Mutating a minibinder against an SprT-like protein

The surface covered by the binder was a mostly helical face of an SprT-like domain-containing protein from Sporomusaceae, where hydrophobic side chains lay among polar and charged ones. The 77-residue minibinder met it chiefly through its first and fourth helices. All structures and binding outcomes here were computed, not measured.

Target sequence: MCESDTSYIYSEEQLIVLCREWQQRLRLECWEVALRIARQRDFDLKNAQGECCYTKETALATIKILDPTDYPQSPFKYDMEIVLVHELLHLHFCMFDKTEYGSLDETMMERSIDHIAKALVKLKRQSGLKAENAVMRGRYP

Starting binder: GEEEGLSEAEKKRKRLFARLDDLIEALYTLEVEVVAAADDDDDDGEERRRRFPKSFREYRAAYEKTPEFRAFLAAFQ

Computed backbone of the complex, before any changes:
Amino acid sequence: MCESDTSYIYSEEQLIVLCREWQQRLRLECWEVALRIARQRDFDLKNAQGECCYTKETALATIKILDPTDYPQSPFKYDMEIVLVHELLHLHFCMFDKTEYGSLDETMMERSIDHIAKALVKLKRQSGLKAENAVMRGRYP
Amino acid sequence: GEEEGLSEAEKKRKRLFARLDDLIEALYTLEVEVVAAADDDDDDGEERRRRFPKSFREYRAAYEKTPEFRAFLAAFQ
Repeated sequence: MCESDTSYIYSEEQLIVLCREWQQRLRLECWEVALRIARQRDFDLKNAQGECCYTKETALATIKILDPTDYPQSPFKYDMEIVLVHELLHLHFCMFDKTEYGSLDETMMERSIDHIAKALVKLKRQSGLKAENAVMRGRYP
Repeated sequence: GEEEGLSEAEKKRKRLFARLDDLIEALYTLEVEVVAAADDDDDDGEERRRRFPKSFREYRAAYEKTPEFRAFLAAFQ
């Protein structure tokens, strides 16, 4: 099958490291991002797995990632890295001015962001697995 | 140089596409790493490298024609 059959669960410290690495890949270093793991009750949206709140003028953002203990029973595994990248992508898309670009279908935008986030994480993991395999082969002759 | 002949829809498409350059470049950079690693060990890797765009400019141009970009455009009505 594929990576969707595996949960990727991280501590807050691990997510902070991943966030800095993804900010670099996505050219979002100008943003100051405060990340935390949060319980479902701390989210403004019901059933949200992530939220991003930002101030464009100061490039400050807060990202909440849902605590795994609140993740519902589901055939779809919880991938906290995809959620993180999804929320970071909002920082790219927040600069689109609706008056300049016409009306915005928010559902279609969320689907596009999610598609891009999944593609990015999948590619990153594929390149990391191949590099990791090469190192392992050299370690144990 | 014939931007005066572009419809409002074509201008919007061009502006939206230009705003995705950072994301398209991130995708390109990661795909280059995957393709390069595959060439060492795999017949499919050789075929993929042969077909893979030779530059970011080519990759970017191909991305503009993908269903993924088309779905993105659909968000802006």

Each design was compared with the parent sequence, meaning the best one up to that point.

1. Consider R15→W and V34→T, both in binder helix 1. Predicted affinity fell sharply. In the parent, R15 formed a salt bridge with target E100 and touched Y101, while V34 rested against target Q126 and S127. Tryptophan removed a charge and threonine added polarity, but the complex could not be modelled reliably and neither could be singled out.

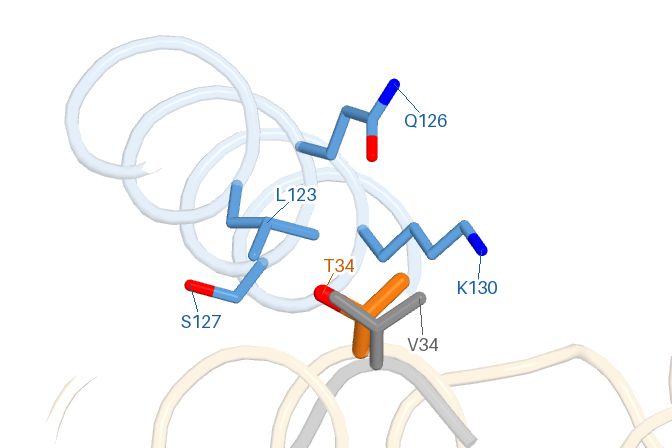
V34→T near target L123, Q126, S127 and K130, with the old side chain gray, the new one orange and target residues blue. Dashes in these pictures mark polar contacts in a single prediction; a bond that most other predictions lack is treated as absent in the text.

2. Looked at V34→F in helix 1 with E68→D in helix 4. The predicted call was much weaker binding. Phenylalanine may have crowded target Q126 and S127, or the shorter aspartate may have fallen short of target H115, which E68 had touched. With no dependable binding pose, both remained guesses.

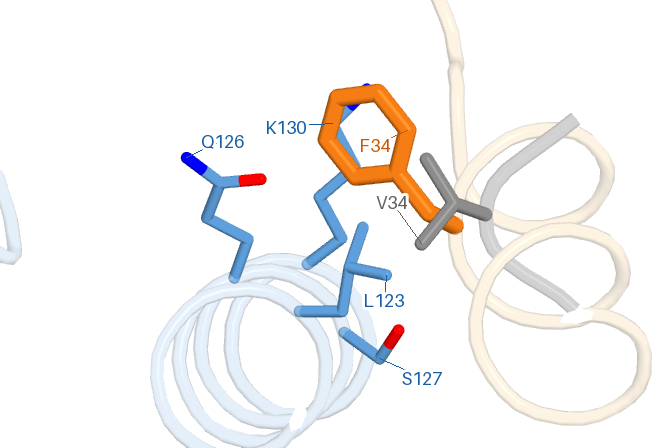
V34→F beside target L123, Q126, S127 and K130.

3. After E31→F in helix 1 and D41→E in the following loop, the binder showed a large loss in predicted affinity. Binder E31 had lain against target L123, while D41 had no lasting contact. A ring beside a leucine was chemically plausible, yet the binder's placement became uncertain, and the contacts did not explain why.

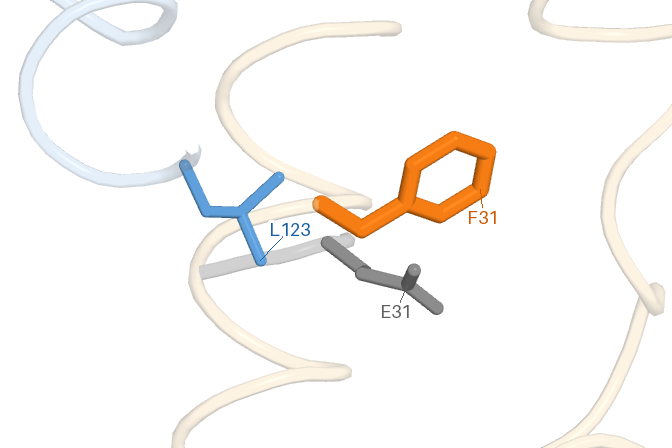
E31→F next to target L123.

4. Predicted binding after F76→W in helix 4 was weaker. The larger ring kept target F96 and M109 but traded Y101 and L104 for F93 and I113. Binder K12, R15 and L16 also lost hold of target Y101. Tryptophan's bulk seemed to disturb the fit of both helices here, and the starting sequence remained the parent.

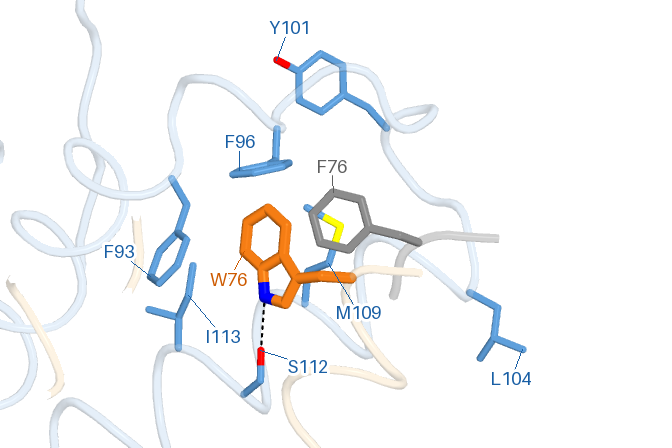
F76→W among target F93, F96, Y101, L104, M109, S112 and I113.

5. Given L23→I in helix 1 and A38→G just beyond it, the binder was predicted to bind better. Isoleucine kept leucine's partners, target L89, H92 and F93, and position 38 still only grazed target K130. Binder E33 gained a salt bridge with target R25, while R15 left target Y101 and R19 lost its hydrogen bond to the target M95 backbone. Different branching or a more flexible loop may have helped the helix settle. Both mutations were carried forward.

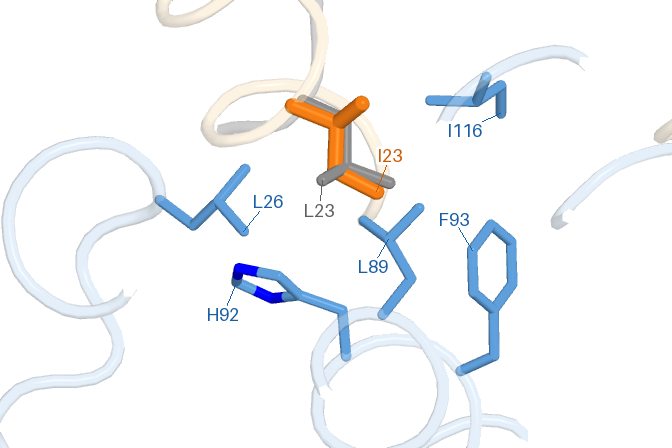
L23→I among target L26, L89, H92, F93 and I116.

6. L20→Y and E33→F in helix 1, D39→P in the loop and A75→E in helix 4 were together expected to lower affinity greatly. No trustworthy complex emerged. Binder L20 had touched target F93, E33 had paired with target R25, and D39 had no steady partner. Glutamate at 75 put a charge where alanine had met target M108 and M109, close to acidic D105. That looked unfavorable, but any of the mutations could have contributed.

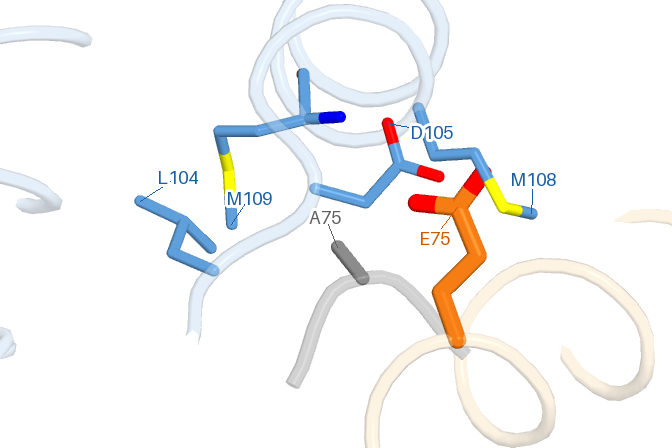
A75→E laid onto the earlier design's pose, near target L104, D105, M108 and M109.

7. Consider R19→P in helix 1. Modelled affinity was lowered. Proline kept the contact with target F96 and added H92, but farther along, binder E33 lost its salt bridge to target R25 and V34 left target L123. Proline cannot donate a helical backbone hydrogen bond, so it probably distorted the helix.

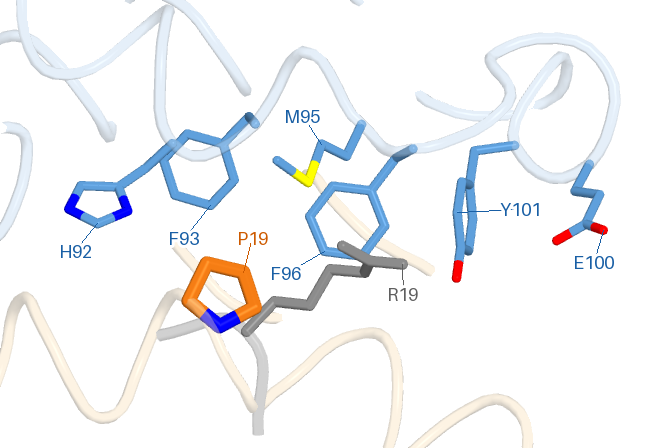
R19→P near target H92, F93, M95, F96, E100 and Y101.

8. Looked at F72→L in helix 4. The prediction was enhanced binding. Leucine retained target F93 and exchanged M109 for S112. Binder E68 also reached target S112, and R19 reached target H92, although K12 lost target Y101 and A75 lost target M108 and its backbone hydrogen bond to D105. The smaller hydrophobic side chain may have let helix 4 seat better. This design became the parent.

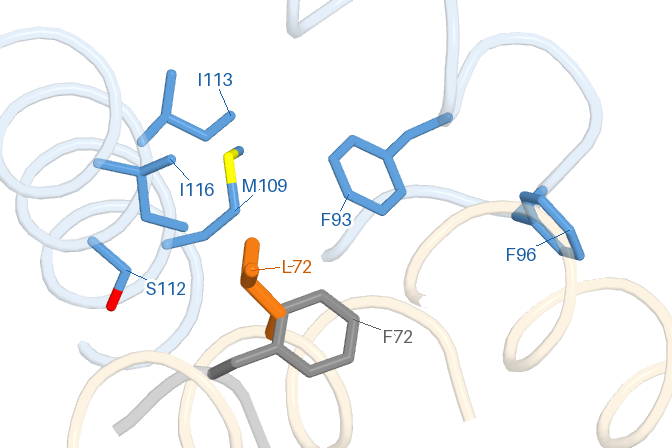
F72→L among target F93, F96, M109, S112, I113 and I116.

9. After G45→D in helix 2, the binder showed roughly the same predicted affinity as the parent. Neither glycine nor aspartate made a steady contact with the target, so the added charge apparently had nothing to act on in this model. It was not kept.

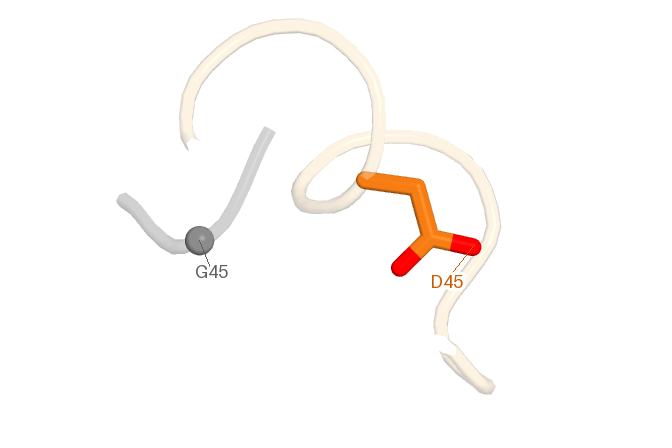
G45→D with the old binder laid onto the new pose, and no target residue close enough to draw.

10. Computed binding after L16→Q, I23→F and E31→D in helix 1, plus E68→D in helix 4, was far weaker. The pose was too uncertain to read. In the parent, L16 touched target F93 and F96, I23 sat against target L89, H92 and F93, and E31 met target L123. Binder E68 lay along target S112, H115 and I116, with hydrogen bonds to S112 and H115. Added polarity at 16, bulk at 23 or the shortened acids could each have hurt. E68→D had also featured in design 2, but was never tested alone.

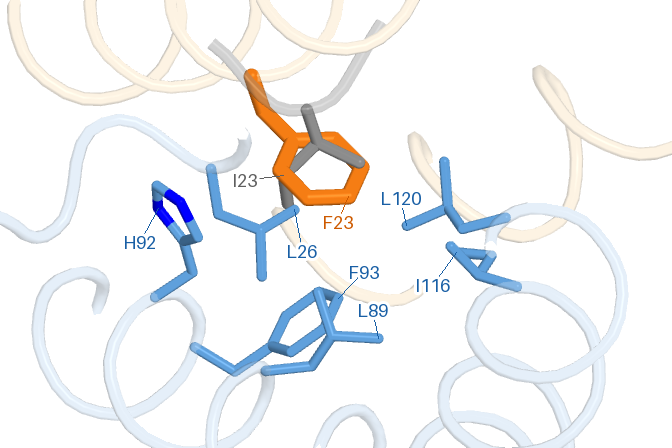
I23→F among target L26, L89, H92, F93, I116 and L120.

11. Given K12→R and E33→Q in helix 1, the binder was predicted to bind about as well as before. Arginine kept lysine's contact with target F96 and added a hydrogen bond to its backbone, but came near the like charge of target K98, so the effects may have cancelled. Position 33 only brushed target S127 either way. The parent stood.

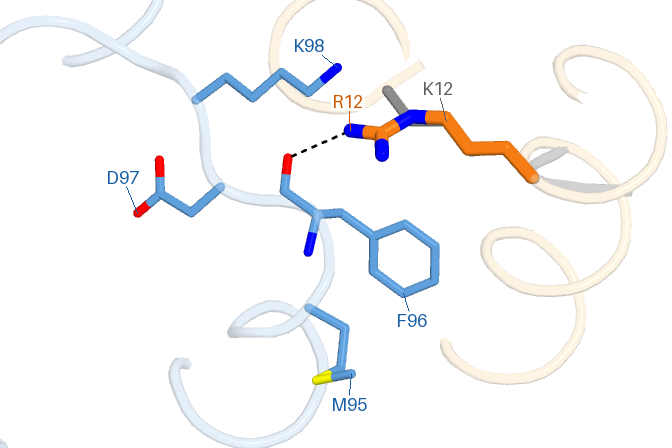
K12→R near target M95, F96, D97 and K98.

12. R15→M, G45→D, E58→A and A75→I, in helices 1 to 4 respectively, were expected to raise affinity. Methionine added target M95 to arginine's contact with F96. Isoleucine covered target D105, M108 and M109, where alanine had reached only M109. Both changes plausibly buried more hydrophobic surface. Binder D45 now formed a salt bridge with target K130, unlike in design 9, while position 58 stayed clear of the target. Binder E33 also hydrogen-bonded to target S127 and D39 met target R137, though K12 neared target K98. The credit could not be divided, and all four mutations entered the parent.

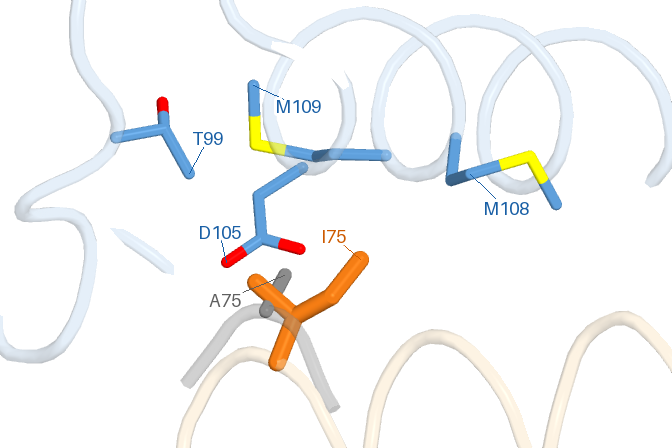
A75→I beside target T99, D105, M108 and M109.

13. Consider Y63→F in helix 3 and R70→Q in helix 4. Predicted affinity barely moved. Without the hydroxyl, the ring at 63 met target I116 more fully, while position 70 remained out of contact. Binder R48 and E68 gained hydrogen bonds to target Q126 and H115 respectively, but M15 left target M95. The exchanges seemed to balance, and neither mutation was retained.

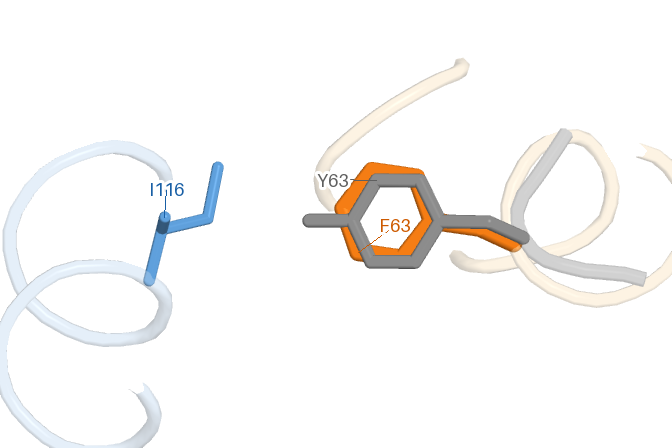
Y63→F next to target I116.

14. Looked at D22→E in helix 1 with I75→M in helix 4. The predicted call was reduced binding. Glutamate kept target R27 and H92 and added a salt bridge to R27, while methionine held target D105 and M109 but lost M108. Flexible methionine may have filled this patch less well than branched isoleucine, though the longer acid could also have been responsible.

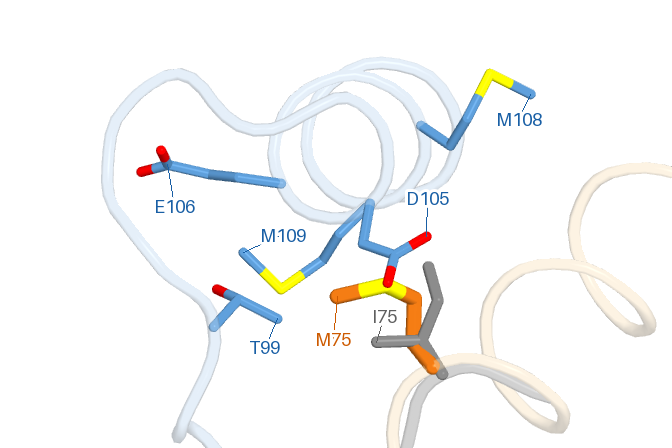
I75→M beside target T99, D105, E106, M108 and M109.

15. After D40→T in the loop and A71→H in helix 4, predicted affinity was about level with the parent's. Threonine gave up aspartate's faint contact with target R139. Histidine reached target M108, where alanine had only skimmed S112, but binder M15 again lost target M95. These seemed to be tolerant edge positions, and the parent was unchanged.

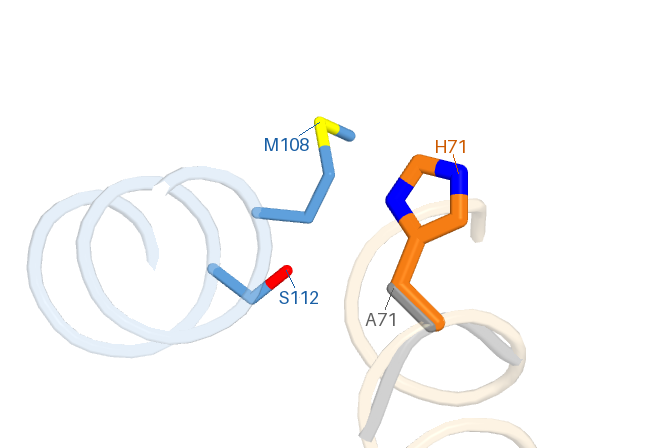
A71→H near target M108 and S112.

16. Modelled binding after D22→N in helix 1 was essentially the same. Asparagine lay against target R27 and H92 just as aspartate had, suggesting that the negative charge was dispensable. Binder E68 gained a hydrogen bond to target H115, while M15 lost target M95. The mutation was not adopted.

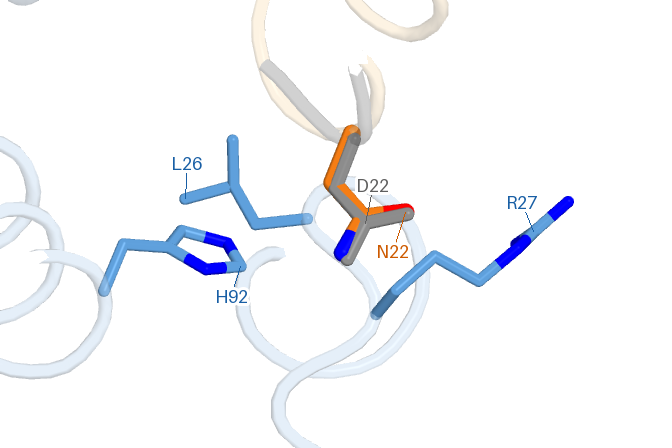
D22→N beside target L26, R27 and H92.

Design 12 was the best overall, with a confidently modelled interface and far stronger predicted binding than the starting binder. It carried R15→M, L23→I, A38→G, G45→D, E58→A, F72→L and A75→I.

Final binder: GEEEGLSEAEKKRKMLFARLDDIIEALYTLEVEVVAAGDDDDDDDEERRRRFPKSFRAYRAAYEKTPEFRALLAIFQ

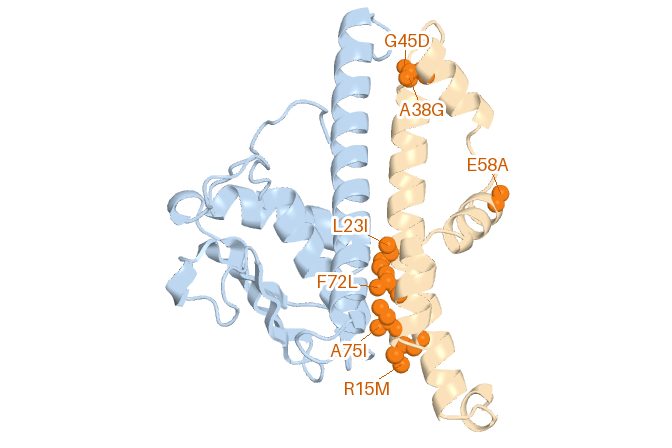
The final complex, with the target pale blue, the binder pale orange and side chains that differ from the start as orange spheres.

The predictions favored a hydrophobic core of carefully sized side chains. Binder M15, L16, L20, I23, L72 and F76 covered the target patch around F93 and F96, while binder I75 lay over target M108 and M109. Binder L27, L30 and V34 extended the interface across target L120, L123 and their neighbors. Single mutations gave the clearest guidance, favoring leucine over phenylalanine at 72 and phenylalanine over tryptophan at 76.

At the rim, the favored design paired binder E25, D39 and D45 with target R27, R137 and K130 respectively, and laid binder E68 along target H115. An extra salt bridge or hydrogen bond did not guarantee a predicted gain, and binder position 22 accepted either aspartate or asparagine. The models argued against proline at 19 and extra bulk at 76. More tentatively, since these were tested only in combination, they disfavored aromatics at 23, 31 and 34, polar or charged residues at 16, 34 and 75, and a shorter acid at 68.